User: The target is an Ig-like domain-containing protein from Gammaproteobacteria, possibly just one domain of it: IDTVAPNAPVLDPINATVPVSGQAEPGSTVTVTYPDGTTATVVAGTDGSWSVPNPGNLVDGDTVTATATDPAGNTSLPGTGTVSADITAPVVALDDVLTNDSTPALTGTC

The starting minibinder is: SSRKAIIAGVEAIFFDVMEEYYQGGKATKENKEEAAEEAAAEFERRVEEAGLKPSERNMKMFKNTIRIILSQVQ

Co-folded model of the target and the binder:
Amino acid sequence: IDTVAPNAPVLDPINATVPVSGQAEPGSTVTVTYPDGTTATVVAGTDGSWSVPNPGNLVDGDTVTATATDPAGNTSLPGTGTVSADITAPVVALDDVLTNDSTPALTGTC
Amino acid sequence: SSRKAIIAGVEAIFFDVMEEYYQGGKATKENKEEAAEEAAAEFERRVEEAGLKPSERNMKMFKNTIRIILSQVQ
Repeated sequence: IDTVAPNAPVLDPINATVPVSGQAEPGSTVTVTYPDGTTATVVAGTDGSWSVPNPGNLVDGDTVTATATDPAGNTSLPGTGTVSADITAPVVALDDVLTNDSTPALTGTC
Repeated sequence: SSRKAIIAGVEAIFFDVMEEYYQGGKATKENKEEAAEEAAAEFERRVEEAGLKPSERNMKMFKNTIRIILSQVQ
């Protein structure tokens, strides 16, 4: 019953300043979890996009997770993203974030 | 690099624990708060058993993610 869940969200590259963003099942509630124990929530748009403000306390090497909960209450397994101080290019370079996406240069659009 | 490999190993353990507690039903509506803490502790124990050394911040993040997901068991 409650084992049918949305796909895990995909996180865009994360640095210390840009909003934390990504893709999730349209209309789902995305919950982002940070290393300091706080969370942020947002509803993914009809195109699947979501974004929350950067909390401002992320450090290089931190991992952030995001889950999607559909209107029926089914919660996905999390997608993950790793904070990298090296992500400074206009098209974000993702060498250390390849574990979740095999083509990071093409998926790092803002 | 070794950070990427450590995180991948930790994630594998995380998903094994979630398979047991969330998808496998060890966490139930009736026990979910207790199960969440048990799962977080078991995750940490398995990470240590595997010899993986993630940062304390990342350990806290994964443990909190377990707690959040298991709190939503219906």

Where do they meet?

Model: Binder helices 1 and 3 lie across threonine-rich target strands, flanked by the target's Pro35, Leu77 and Pro78, with its Asp60 and Asp62 at one end. All structures and effects here are predictions and may not reflect real binding.

User: Is changing the binder's Arg3 to His, Phe15 to Ala and Gln23 to Asn likely to hurt the interaction?

Model: Yes, it likely hurts, and no reliable complex emerges. In the starting binder, these helix 1 residues pair with target Asp60 and touch Pro78 and Leu77, respectively. The shorter replacements may not reach.

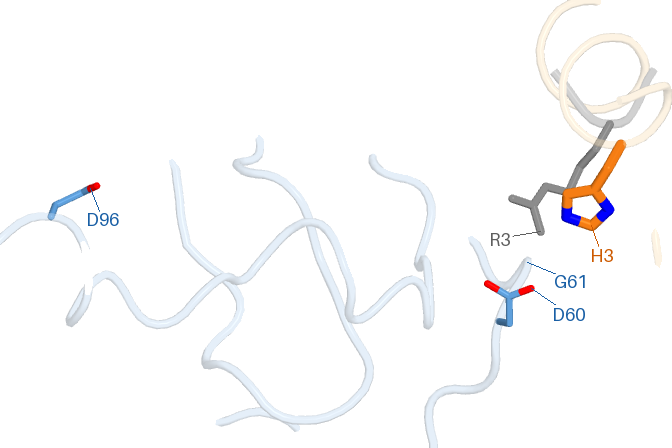
Arg3 to His near target Asp60 and Gly61, with the old side chain gray, the new orange and target residues blue. Only one of the repeated predictions is pictured each time, with dashes for its possible hydrogen bonds; some don't hold up in repeat predictions, and the text doesn't count them.

User: What happens to binding with Glu11 to Asp, Tyr22 to Trp and Gln72 to Ile?

Model: Binding probably deteriorates, and the placement is uncertain. The original side chains hydrogen-bond to target Thr80, Thr75 and Thr69, which shorter, bulkier or nonpolar substitutes may fail to do.

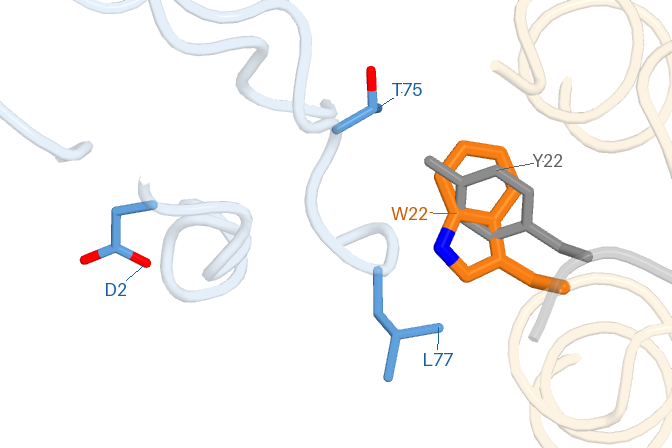
Tyr22 to Trp near target Thr75 and Leu77.

User: How do Tyr22 to Phe, Glu44 to Asp and Met61 to Leu affect the bound state?

Model: It is predicted to be stabilised, making this the current lead. Leu61, on helix 3, keeps methionine's contacts around target Tyr34, Pro35 and Thr63 and adds Thr33, so a branched hydrophobe may fit well there. Phe22 rests against target Thr75 without the hydrogen bond, and Asp44 makes no lasting contact. No single change can take the credit.

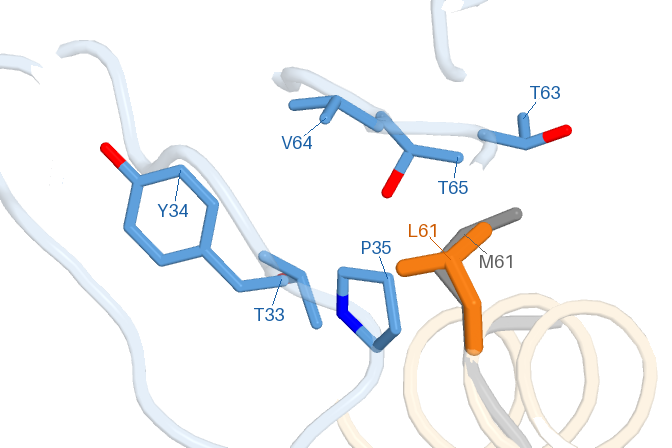
Met61 to Leu among target Thr33, Tyr34, Pro35 and Thr63.

User: Would Ala12 to Lys, Ile69 to Thr and Gln72 to Ala hurt?

Model: No, they should help greatly, and this mutant becomes the current lead. On helix 3, Thr69 only grazes target Thr67 and Pro78, where isoleucine packs, while Ala72 trades a hydrogen bond to target Thr75 for simple contact. Lys12 stays off the interface. Smaller residues may let the helix settle, but the contacts don't explain such a gain.

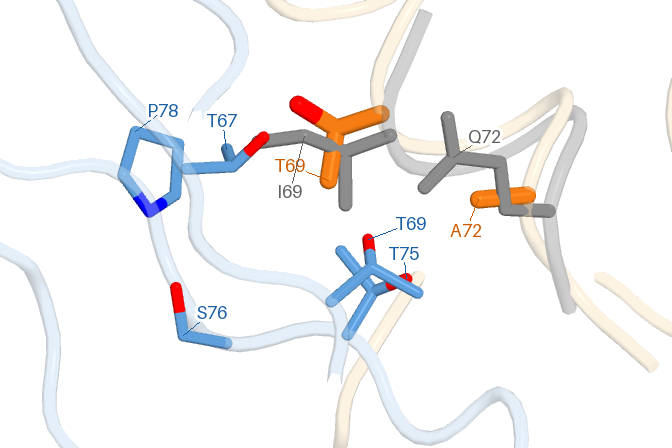
Ile69 to Thr and Gln72 to Ala near target Thr67, Thr75 and Pro78.

User: What becomes of binding with Ile7 to Pro, Gln23 to Asn, Lys60 to Tyr and Leu61 to Gln?

Model: It probably deteriorates sharply. Gln61 adds hydrogen bonds to target threonines and Tyr60 lies against target Pro35, but Asn23 hardly reaches target Leu77 and the binder's Arg3 loses its salt bridge. Proline may distort helix 1.

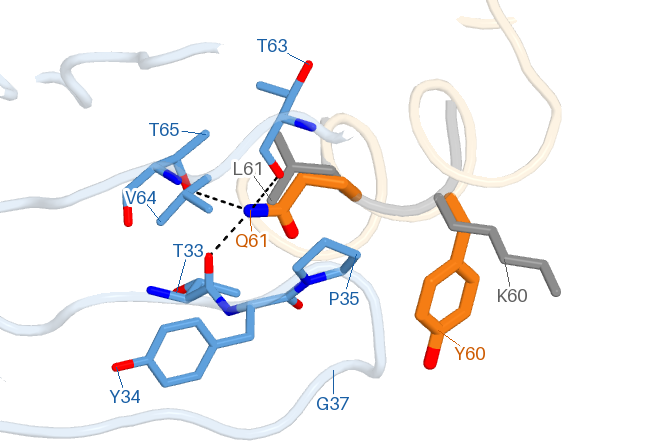
Leu61 to Gln and Lys60 to Tyr near target Thr33, Pro35 and Thr63, with the old binder overlaid on the new pose.

User: How would you characterise the impact of Arg3 to Leu, Phe22 to Trp and Leu61 to Gln?

Model: The modelled complex is strongly destabilised. Leu3 cannot form the salt bridge to target Asp60. Trp22 gains contact with target Leu77 and Gln61 again hydrogen-bonds, but these evidently don't compensate.

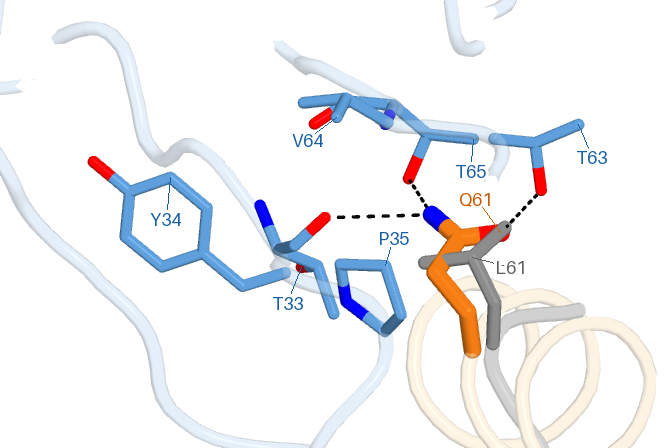
Leu61 to Gln beside target Thr33, Pro35 and Thr65.

User: Are Arg3 to Thr, Phe14 to Met, Asn58 to Asp and Leu61 to Tyr likely to hurt?

Model: Yes, probably badly, with no dependable pose. In the current lead, Asn58 hydrogen-bonds to target Gly61 and Thr63. Aspartate would put negative charge beside target Asp62, while Thr3 cannot supply the salt bridge and Tyr61 may be too bulky.

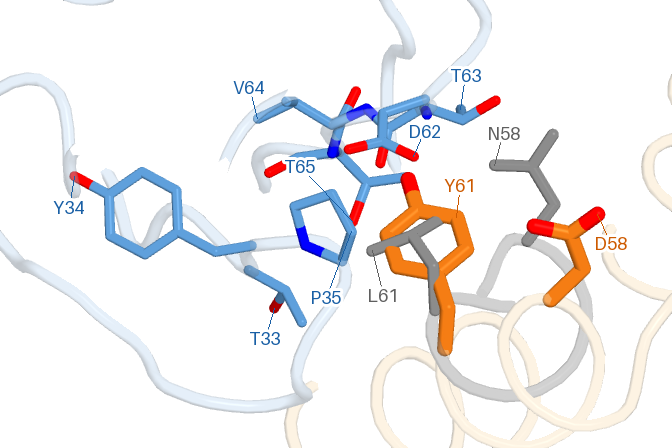
Leu61 to Tyr and Asn58 to Asp near target Pro35, Asp62 and Thr63.

User: What happens with Arg57 to Gln, Leu61 to Ala and Asn64 to Val?

Model: Binding probably weakens greatly. Gln57 loses the salt bridge to target Asp62, and Ala61 keeps only Pro35 from leucine's patch. Val64 sits closer to target Thr33 and Gly37, apparently without making up the loss.

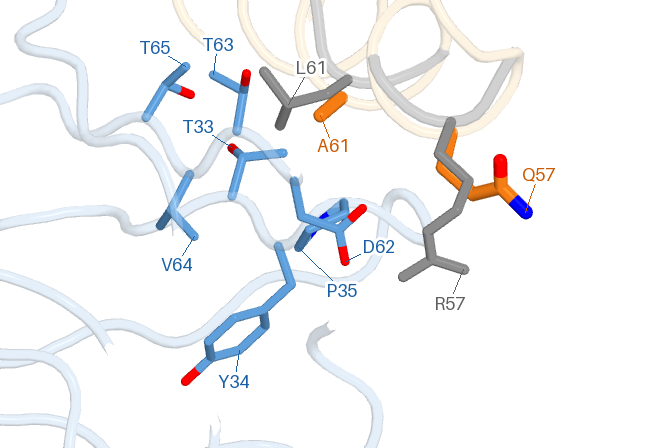
Leu61 to Ala and Arg57 to Gln near target Pro35, Asp62 and Thr63.

User: How does the bound state respond to Asn58 to Leu, Leu61 to Met, Thr65 to Ile and Ala72 to Gln?

Model: It is predicted to be much less stable, with no trustworthy placement. Met61 and Gln72 both occur in the starting binder, so suspicion falls on the others, whose nonpolar side chains cannot replace the hydrogen bonds to target Gly61, Thr63 and Thr65.

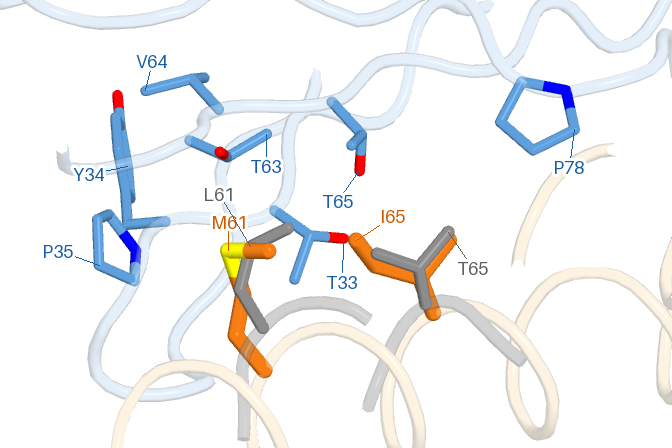
Leu61 to Met and Thr65 to Ile near target Thr63, Thr65 and Pro78.

User: Would Arg57 to Phe, Leu61 to Thr, Asn64 to Leu and Gln74 to Phe do harm?

Model: Yes, likely a great deal. Phe57 still touches target Pro35 but cannot pair with Asp62. Thr61 reaches only target Thr63, and Phe74 loses the hydrogen bond to target Gly73. Leu64's added packing on target Thr33 seems insufficient.

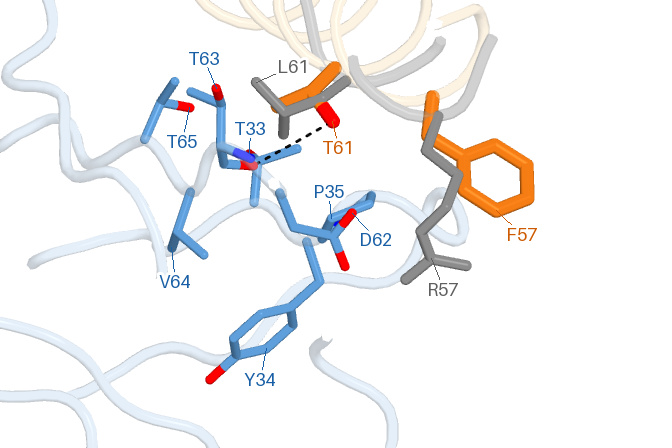
Leu61 to Thr and Arg57 to Phe near target Pro35, Asp62 and Thr63.

User: What do Phe14 to Met, Phe15 to Trp, Phe62 to Leu and Ala72 to Phe do to binding?

Model: It probably falls steeply. Leu62 loosens contact with target Thr63, and Trp15 shifts from target Thr80 toward Ala8 and Leu77. Met14 and Phe72 keep their partners, target Pro78 and Thr75. Added bulk may unseat the helices, though the contacts show no clear cause.

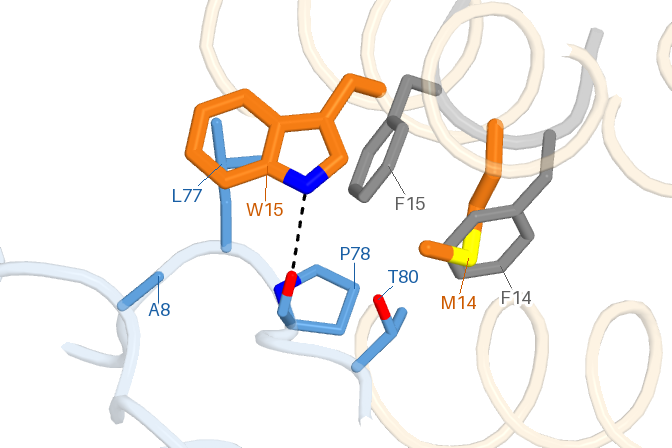
Phe15 to Trp and Phe14 to Met near target Leu77, Pro78 and Thr80.

User: What is the impact of Gln23 to Arg, Phe62 to Met and Ile68 to Leu?

Model: The predicted bound state is essentially unaltered, so the current lead stays. Arg23 and Met62 preserve contact with target Leu77 and Thr63, while Leu68 only brushes Thr33. These positions seem to tolerate some variation.

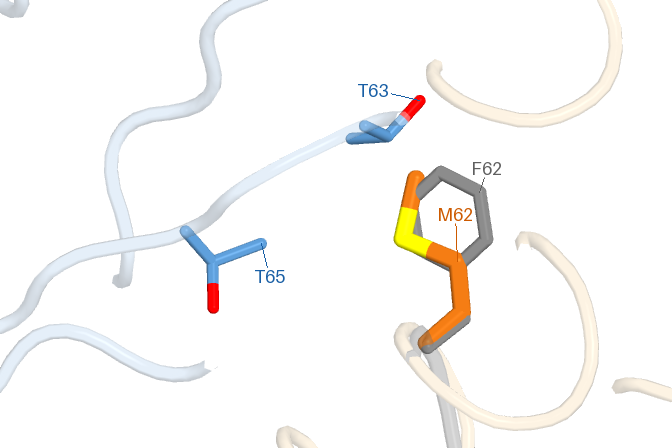
Phe62 to Met beside target Thr63 and Thr65.

User: Are Phe15 to Tyr, Val17 to Ile, Phe22 to Tyr and Phe43 to Leu likely to hurt?

Model: No, they should help, and this becomes the current lead. Tyr15 still lies against target Thr80 and adds a hydrogen bond to Pro78's backbone, while Tyr22 restores the bond to target Thr75's backbone. The hydroxyls plausibly suit this exposed backbone, though Ile17 and Leu43, off the interface, could contribute through the fold.

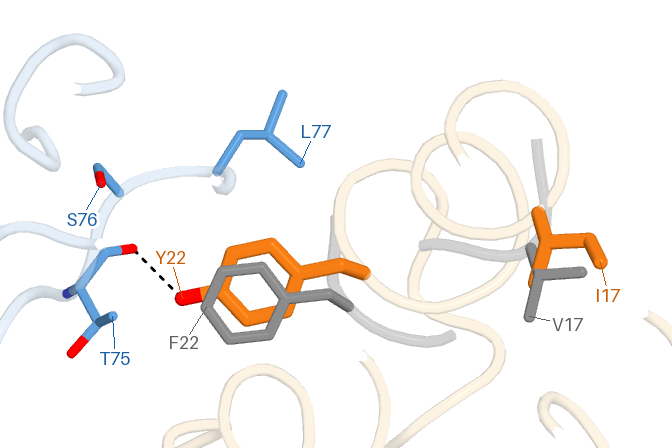
Phe22 to Tyr and Val17 to Ile, with target Thr75, Ser76 and Leu77.

User: What happens to binding with Tyr15 to Glu, Leu61 to Arg, Asn64 to Lys and Gln74 to Met?

Model: It probably deteriorates sharply. Glu15 loses tyrosine's contacts, and Met74 the bond to target Gly73. Arg61 hydrogen-bonds to target threonines and Lys64 touches Thr33, but the binder's Phe62 and Ile68 lose their packing, suggesting that helix 3 is disturbed.

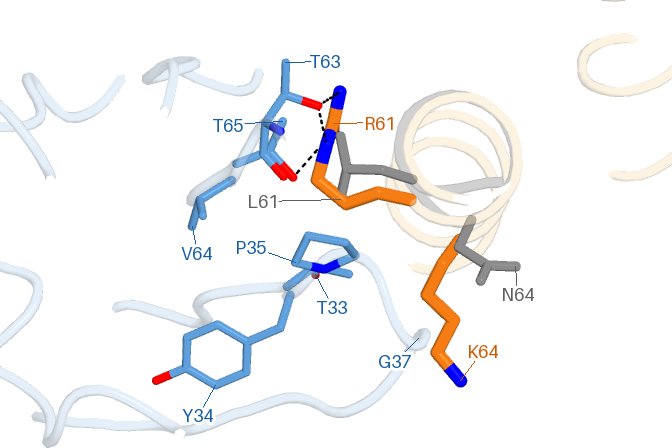
Leu61 to Arg and Asn64 to Lys near target Thr33, Gly37 and Thr63.

User: How do Glu11 to Asp, Phe14 to Tyr and Leu61 to Ala affect the complex?

Model: It is predicted to be greatly destabilised, with no credible pose. Asp11 may fall short of target Thr80, Tyr14 brings a hydroxyl near target Pro78, and Ala61 would leave leucine's patch largely uncovered.

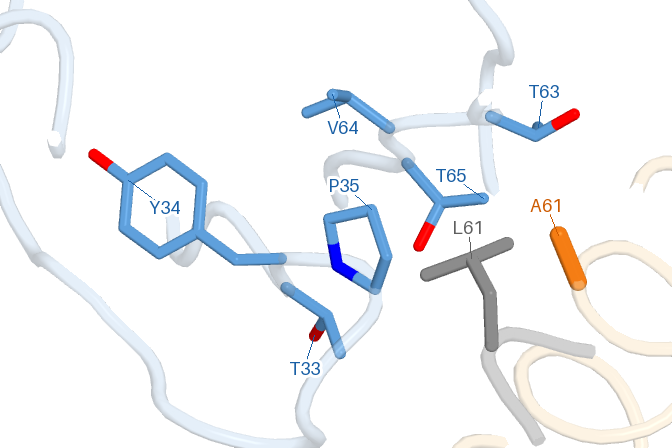
Leu61 to Ala near target Thr33, Pro35 and Thr63.

User: Would Arg3 to Ser, Tyr15 to Ser, Asn58 to Leu and Thr65 to Asn hurt?

Model: Yes, likely severely, and the binder finds no convincing position. These changes would remove the salt bridge, the ring on target Thr80 and asparagine's hydrogen bonds. Asn65 also lacks the methyl group that may help threonine pack against target Thr65 and Pro78.

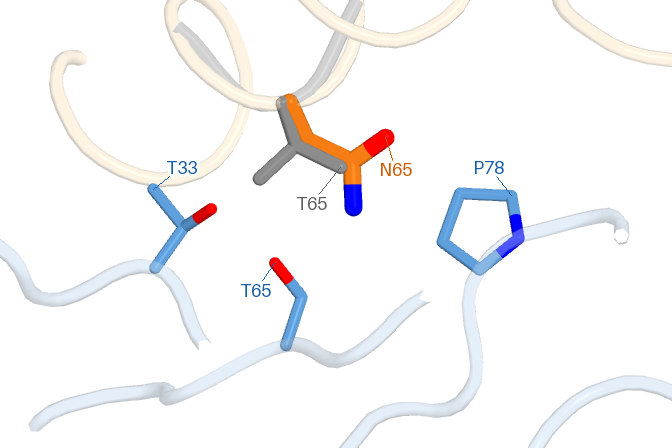
Thr65 to Asn near target Thr33, Thr65 and Pro78, with the mutant overlaid on the earlier design's pose.

User: Which design is best overall, and what does this target want?

Model: The current lead, with Lys12, Tyr15, Ile17, Leu43, Asp44, Leu61, Thr69 and Ala72, is predicted to bind far better than the start: SSRKAIIAGVEKIFYDIMEEYYQGGKATKENKEEAAEEAAAELDRRVEEAGLKPSERNMKLFKNTIRITLSAVQ

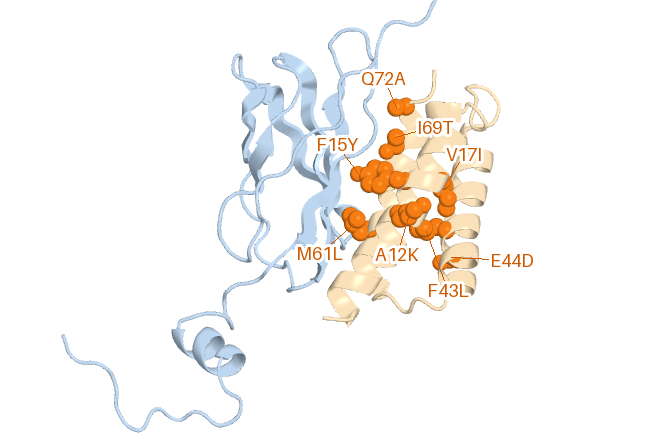
The final complex, with the target pale blue, the binder pale orange and changed side chains as orange spheres.

Model: Since changes always come in groups, each preference is an inference. On binder helix 3, the predictions favor Leu61 against target Thr33, Tyr34, Pro35 and Thr63, with Asn58 and Thr65 hydrogen-bonding to the target's strand, and small residues at 69 and 72. Binder Arg3 and Arg57 supply positive charge for target Asp60 and Asp62.

On helix 1, they favor Glu11 reaching target Thr80, Phe14 against Pro78, and tyrosines at 15 and 22 bonding to the target's backbone. Binder positions 23, 62 and 68 seem more forgiving.

The predictions argue against removing either arginine, replacing Asn58 with an acidic or nonpolar residue, or making position 61 small, polar or aromatic, even when that adds hydrogen bonds.